# Minibinder design against a DUF2087 protein

The target is a DUF2087 domain-containing protein from Micrococcales.

Target sequence: MAPSDPGGLHWRRVLATLGNSHARTAYAQILLGAGLPELLPGVKEQQRSRALAALLASGLVEQRTPGGLVASETVFRELLAQQPRQPQTGPDRFLRLGRIVNYPANRAERRRLLERIAGEIAAPGEQLTEQQVNERLLDYADDVVLLRRYLVDFGLLQRTRSGSSYCLPPD

Starting binder: SEEERVARFKARAKRVIRRARRFVRRGGGGSEESALERLELLVELLIIYFQMGEYDDDSDEMNSLKNQAEEFLDILIQ

Co-folded model of the target and the binder:
Amino acid sequence: MAPSDPGGLHWRRVLATLGNSHARTAYAQILLGAGLPELLPGVKEQQRSRALAALLASGLVEQRTPGGLVASETVFRELLAQQPRQPQTGPDRFLRLGRIVNYPANRAERRRLLERIAGEIAAPGEQLTEQQVNERLLDYADDVVLLRRYLVDFGLLQRTRSGSSYCLPPD
Amino acid sequence: SEEERVARFKARAKRVIRRARRFVRRGGGGSEESALERLELLVELLIIYFQMGEYDDDSDEMNSLKNQAEEFLDILIQ
Repeated sequence: MAPSDPGGLHWRRVLATLGNSHARTAYAQILLGAGLPELLPGVKEQQRSRALAALLASGLVEQRTPGGLVASETVFRELLAQQPRQPQTGPDRFLRLGRIVNYPANRAERRRLLERIAGEIAAPGEQLTEQQVNERLLDYADDVVLLRRYLVDFGLLQRTRSGSSYCLPPD
Repeated sequence: SEEERVARFKARAKRVIRRARRFVRRGGGGSEESALERLELLVELLIIYFQMGEYDDDSDEMNSLKNQAEEFLDILIQ
């Protein structure tokens, strides 16, 4: 295929660098304002030097002077710009960061949102306690009691006779 | 099979996104530990985000996962 991009940022190189624990730790320290003398205390000099070299080679860190380390302000935005943005469709329009912003007033839209959530919190055949259901629903809403009631009322989650466990309805 | 491979990938992506959601909900601190957790999530989100483009899957579910990853990446990059 095409030859390497000698001046371009490649996401695999950046991610491989941050996959190394020393490089990742040093990068975090630089983000918090550490200079060269403060990097990776207690780590052998050879390992520290390798971590810094990887950060510089990947473009995550820049060195303007012998002691002046700066984290790139743009490297991650440049990586993301290589991918087109996806438009939001369907139930995602009612979610922000995976949480419900508002319940749709339209019943069909509300059902689709609730169906998505039911399928994400429980597997077919799985039996859950009310506590387990509540814990999983916290990912989606602060008022878990309301959300759980909607799921039951829409027939998307079934409560046992005793009310002690929950499951998805049979197909 | 390819369907099984795609299903395993989607399951992994959902787990990474759930971890990112919980991290953002807690709010990050200024500690080294918080910065490391943020970086770990950023790396995992970037991996799944770029890998989604390698699958030949244009389903609503895959597009939803890509949208969610983009939202968390926008937050974590800041």

All structures and outcomes here are computed predictions of the interface, untested by experiment.

## 1. S64→Q, E70→K

With S64→Q and E70→K, the mutant comes out far behind its parent, the starting binder, in the prediction. Q64 keeps serine's hydrogen bond to target R116 but loses the one to D92. K70 gives up a bond to the target's Q86 backbone and lies against L80, near the similarly charged R85. Either replacement could be responsible.

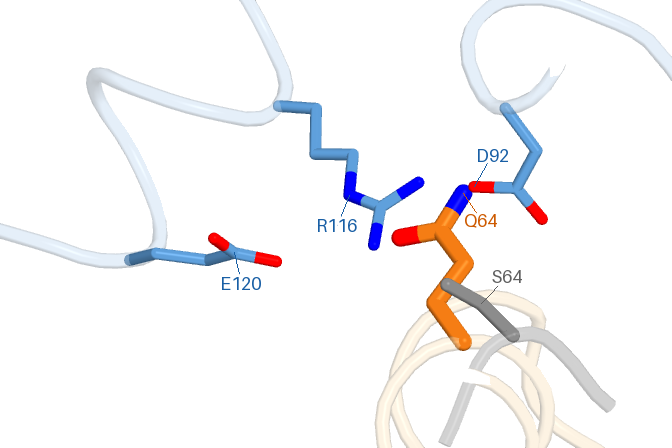
S64→Q beside target D92, R116 and E120, with the old side chain gray, the new one orange and target residues blue. In every panel, a dashed line is a polar contact in that particular model; the description keeps to bonds found in a majority of the models.

## 2. R25→A, E32→R

R25→A with E32→R falls behind the parent. Alanine removes a positive charge near target R99, along with the contact there. R32 trades a hydrogen bond to target Q29 for contact with L32. Binder L36 and L39 also leave target A28, so looser packing may explain the setback.

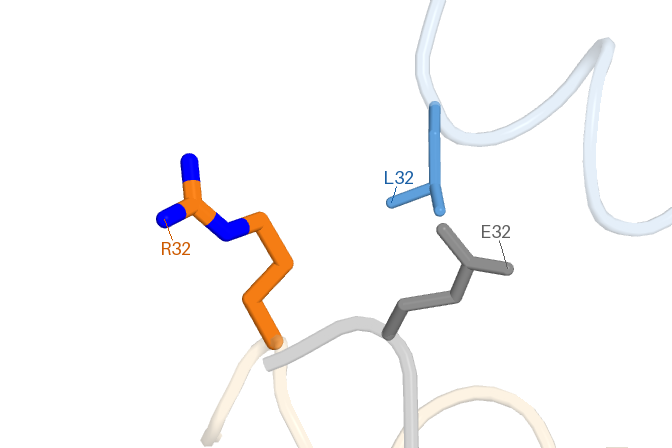
E32→R near target L32, with the parent laid onto the new pose.

## 3. R38→F, E71→P, F72→K

The prediction puts R38→F, E71→P and F72→K far behind. None of the new side chains holds a steady contact, and the binder shifts. Positions 71 and 72 both release target L97, and E71's hydrogen bonds vanish. Proline may also disturb the binder's third helix.

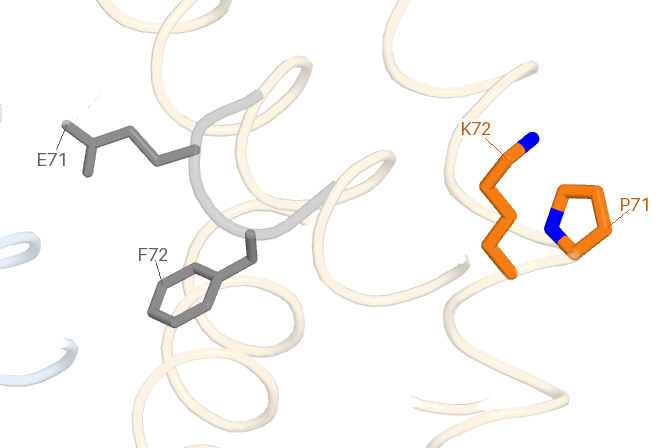
E71→P and F72→K, with the parent laid onto the new pose and no target residue near enough to draw.

## 4. F50→I, E71→R, F72→K

Combining F50→I, E71→R and F72→K leaves the mutant far behind, with no reliable placement on the target. In the parent, F50 rests against target W11, L79 and Q83, while E71 and F72 hold target L97. Disturbing both patches at once may be too costly.

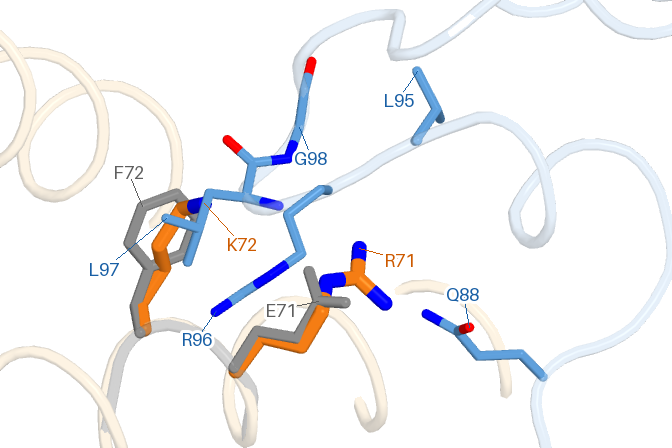
E71→R and F72→K, laid onto the parent's pose near target Q88, R96 and L97.

## 5. R22→N, F50→L, F72→L

The mutant carrying R22→N, F50→L and F72→L trails by a wide margin, and its docking is uncertain. Asparagine cannot reproduce R22's salt bridge to target D139, and leucines may cover less surface than the rings did. These effects cannot be separated.

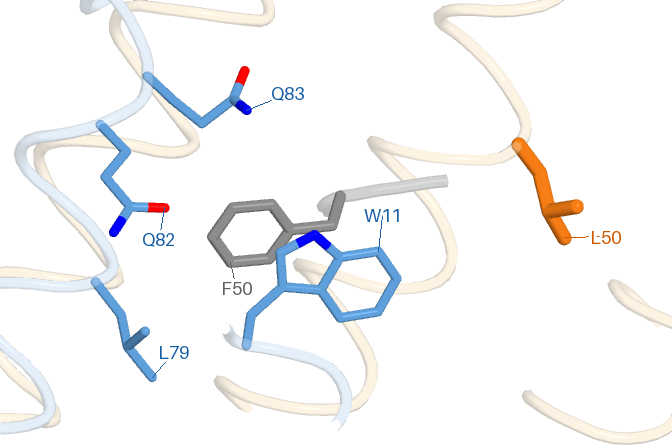
F50→L, laid onto the parent's pose near target W11, L79, Q82 and Q83.

## 6. L39→I, I47→L

L39→I with I47→L comes out ahead in the prediction and becomes the parent. On the binder's second helix, I39 retains target R24, Y27, A28 and L31 and adds L18. Position 47, which only grazed target L15, now sits against it and W11. Both replacements keep size and hydrophobicity, suggesting a gain in shape fit.

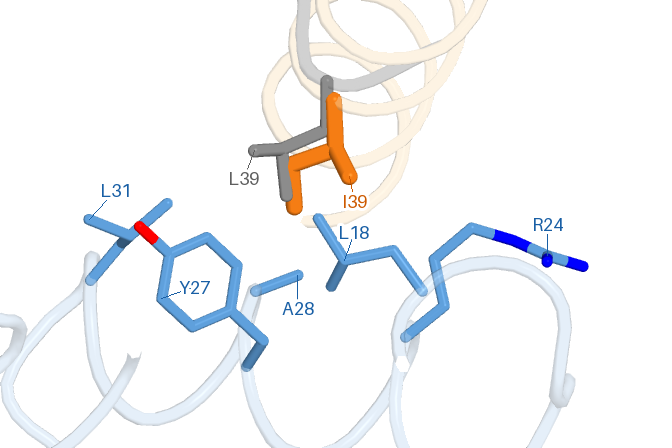
L39→I among target L18, R24, Y27, A28 and L31.

## 7. A35→G, E71→V

A35→G and E71→V together land behind the new parent. Glycine removes the methyl group that met target A28 and L32, and generally favors helices less. V71 only brushes target L97, and its side chain cannot make glutamate's hydrogen bonds to Q88 and the L97 backbone.

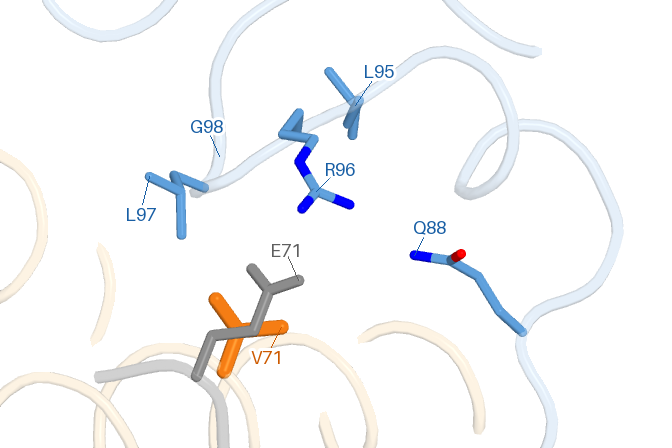
E71→V near target Q88, R96 and L97.

## 8. E32→S, N67→K, Q78→H

With E32→S, N67→K and Q78→H, the mutant finishes behind. K67 makes fuller contact with target Q88 and D92 than asparagine did, while S32 and H78 hardly reach the target. Binder A35 loses target A28, but the contacts offer no clear explanation.

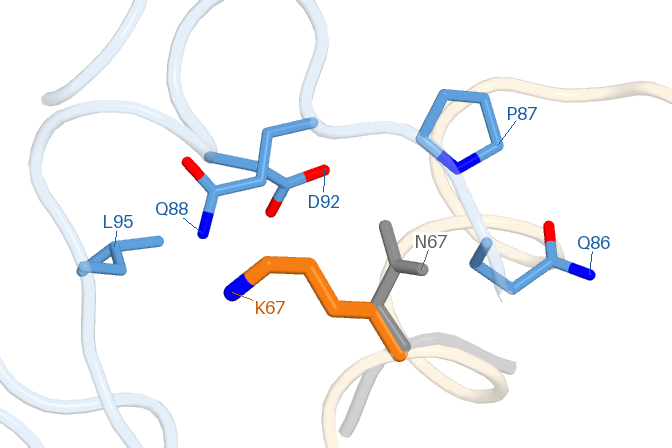
N67→K near target Q86, P87, Q88 and D92.

## 9. E32→L, E40→K, N63→K

E32→L, E40→K and N63→K come out about level with the parent. The leucine settles against target A28, Q29 and L32, where glutamate made little contact. K40 brings positive charge beside target R24, possibly offsetting that packing, and K63 stays marginal.

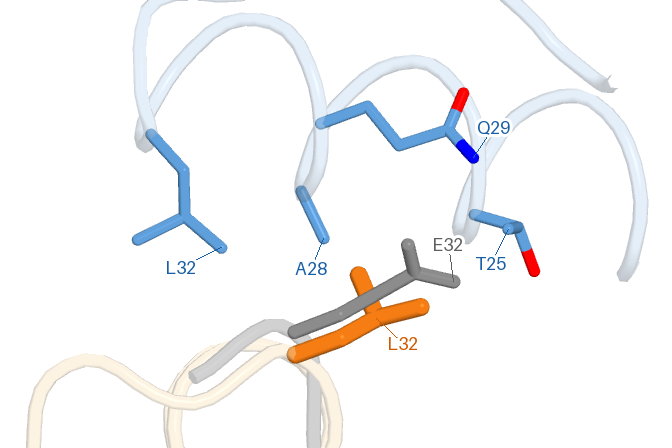
E32→L beside target T25, A28, Q29 and L32.

## 10. E32→L, E40→Q

Pairing E32→L with E40→Q gives a near tie, and the parent stays. Leucine packs as in the previous mutant, and neutral Q40 merely skims target R24. Even without the charge conflict, the added packing at binder position 32 seems to offer little.

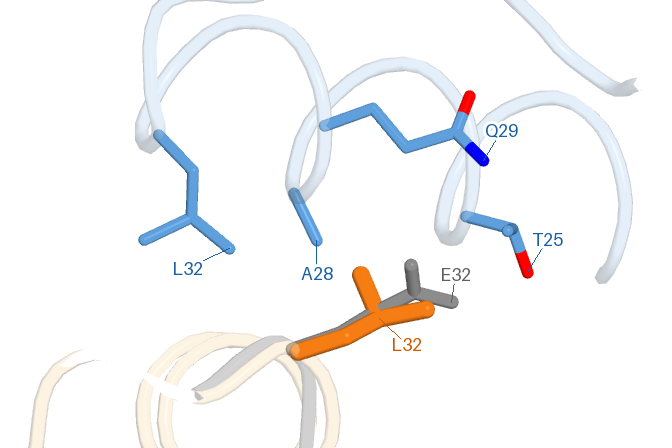
E32→L with target T25, A28, Q29 and L32.

## 11. E32→R, E54→R, I77→V

E32→R, E54→R and I77→V drop the mutant far behind. R54 turns a salt bridge with target R12 into a meeting of like charges. The shorter V77 keeps target F76 but loses R77 and L80. R32 touches target L32, while packing by binder A35, L36 and I39 thins. Any of these changes could contribute.

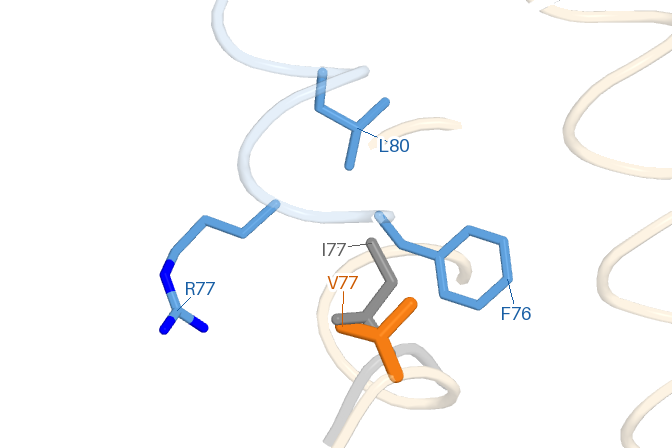
I77→V beside target F76, R77 and L80.

## 12. A35→V, K66→F, E70→K

The mutant with A35→V, K66→F and E70→K moves ahead in the prediction and is the next parent. V35 adds target L31 to alanine's A28 and L32. F66 lies against target Q83, R85 and P87, where lysine met Q86. K70 exchanges a salt bridge with target R85 for contact with L80, and binder Y49 and D57 gain hydrogen bonds.

The added packing plausibly outweighs the loss of salt bridges from binder E70 and D74. E70→K also appeared in mutant 1, so its own value is unresolved.

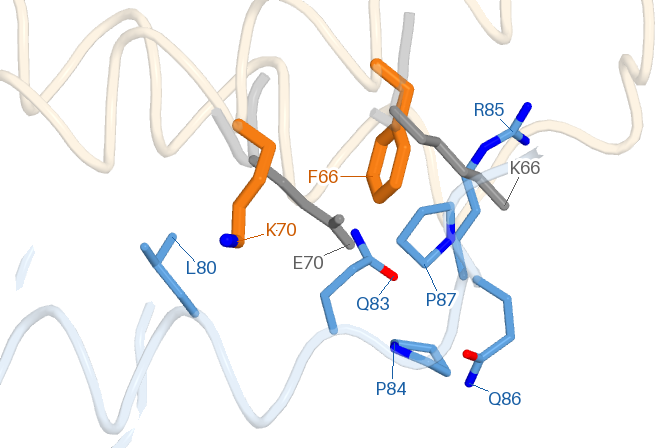
K66→F and E70→K near target L80, Q83, R85 and P87.

## 13. L47→E, N67→Q, F72→S

L47→E, N67→Q and F72→S run roughly even with the parent and are not kept. E47 still touches target L15, but Q67 loses hydrogen bonds to target Q88 and D92, and S72 leaves target L97. New contacts with target P84 and R85 may compensate, and binder F72 appears dispensable in this setting.

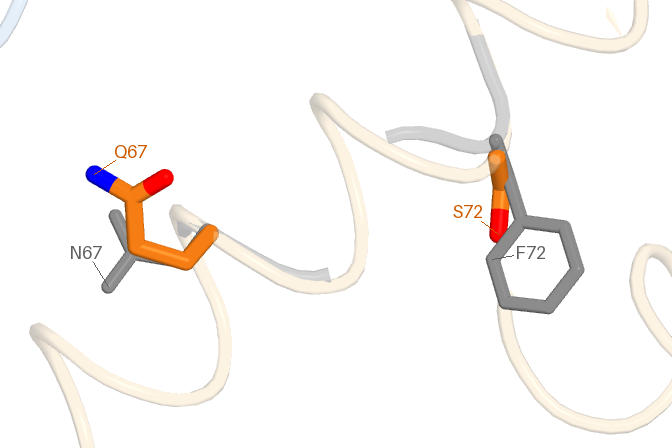
N67→Q and F72→S, with the parent laid onto the new pose and no target residue near enough to draw.

## 14. E40→Q, V43→A

The prediction barely separates E40→Q with V43→A from the parent, which is retained. Alanine keeps target L18 but no longer reaches L15, while Q40 leans more fully on target R24. A smaller side chain at position 43 seems tolerable here.

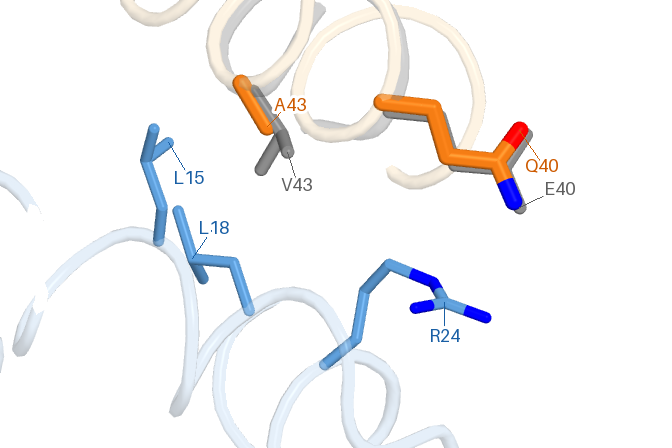
V43→A and E40→Q beside target L15, L18 and R24.

## 15. I39→Y, Q68→V

I39→Y with Q68→V comes out behind. Tyrosine keeps target Y27 and L31 and reaches F76, but gives up L18, R24 and A28, suggesting that its ring is too bulky for isoleucine's niche. Position 68 switches from target G98 to L97 and may share the blame.

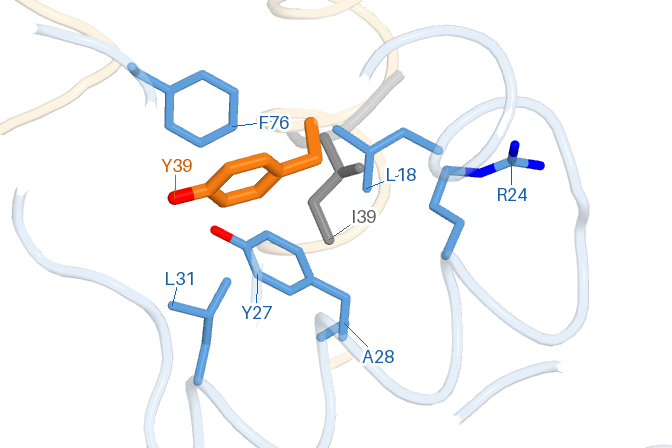
I39→Y among target L18, R24, Y27, A28, L31 and F76.

## 16. V35→I, F66→H, E71→L

Together, V35→I, F66→H and E71→L trail the parent. I35 meets the same target residues as valine. H66 retains only target R85, and L71 touches target L97 without bonding to its backbone. The cost therefore more likely lies along this target loop.

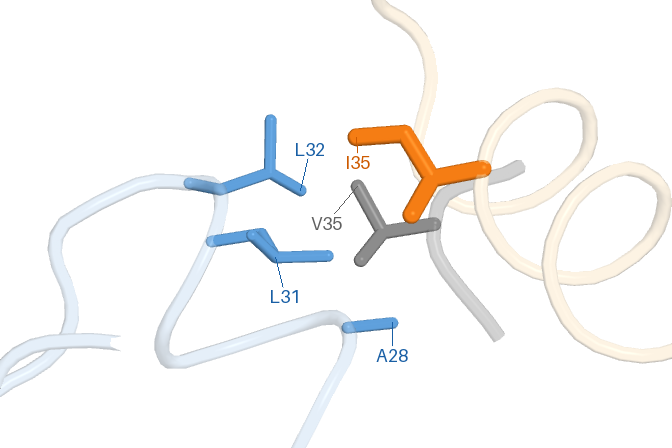
V35→I beside target A28, L31 and L32.

## 17. E40→Q, Q51→E

E40→Q with Q51→E ends about level and is set aside. Position 40 only skims target R24 before and after, and position 51 has no lasting contact, which may be why these charge changes matter little.

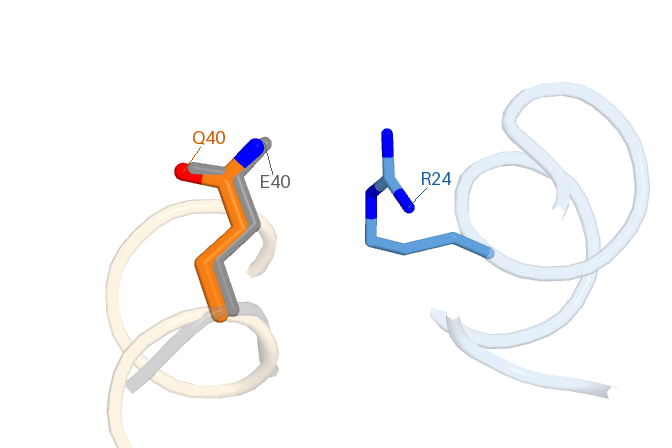
E40→Q near target R24.

## 18. R25→F, Q68→N

R25→F and Q68→N come out neither clearly ahead nor behind. F25 rests on target R99 and removes a like-charge pairing, while the shorter N68 nearly loses target G98. The effects may be small or may cancel.

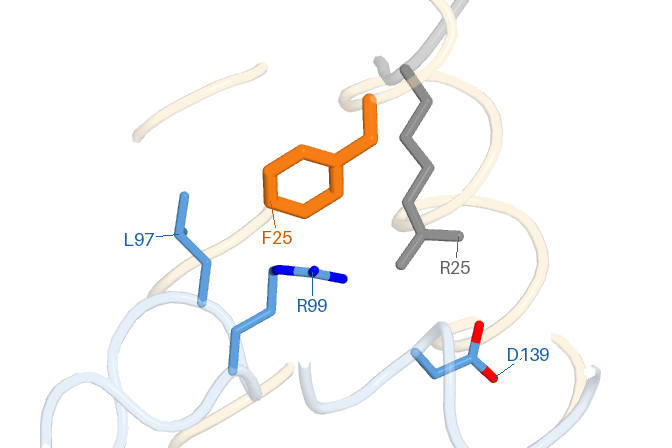
R25→F near target L97, R99 and D139.

## What the target wants

The best design is mutant 12, which carries A35→V, L39→I, I47→L, K66→F and E70→K. It comes out far ahead of the start, with a confidently predicted interface.

Final binder: SEEERVARFKARAKRVIRRARRFVRRGGGGSEESVLERIELLVELLLIYFQMGEYDDDSDEMNSLFNQAKEFLDILIQ

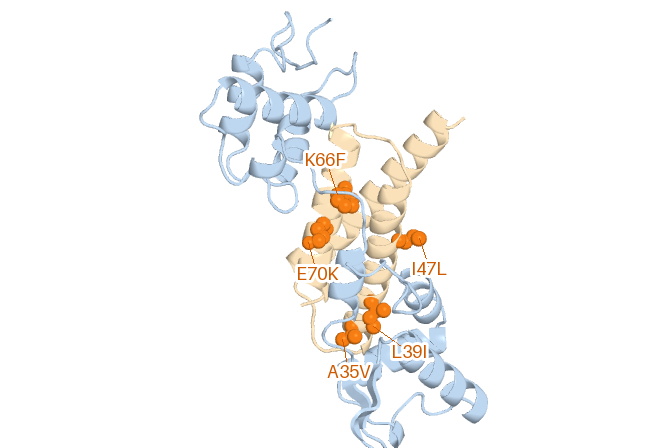
The final complex, with the target pale blue, the binder pale orange and side chains that differ from the start as orange spheres.

Every mutant combines replacements, so preferences at single positions are inferences. The predictions favor a hydrophobic face on the binder's second helix. Branched V35 and I39 fit around target A28 and L31, binder L42 and L46 cover target F76, and aromatic Y49 and F50 meet target W11, L79, L80 and Q83. Acidic E54 pairs with target R12.

On the third helix, they favor phenylalanine at 66 against target Q83, R85 and P87, glutamate at 71 to bond with the target's L97 backbone, and isoleucine at 77 against target F76 and R77. Binder positions 25, 40, 43 and 51 appear more forgiving.

The predictions argue against replacing binder F50 or E71, since every mutant doing so falls behind. They also suggest avoiding glycine at 35, a bulky ring at 39 and a positive charge at 54.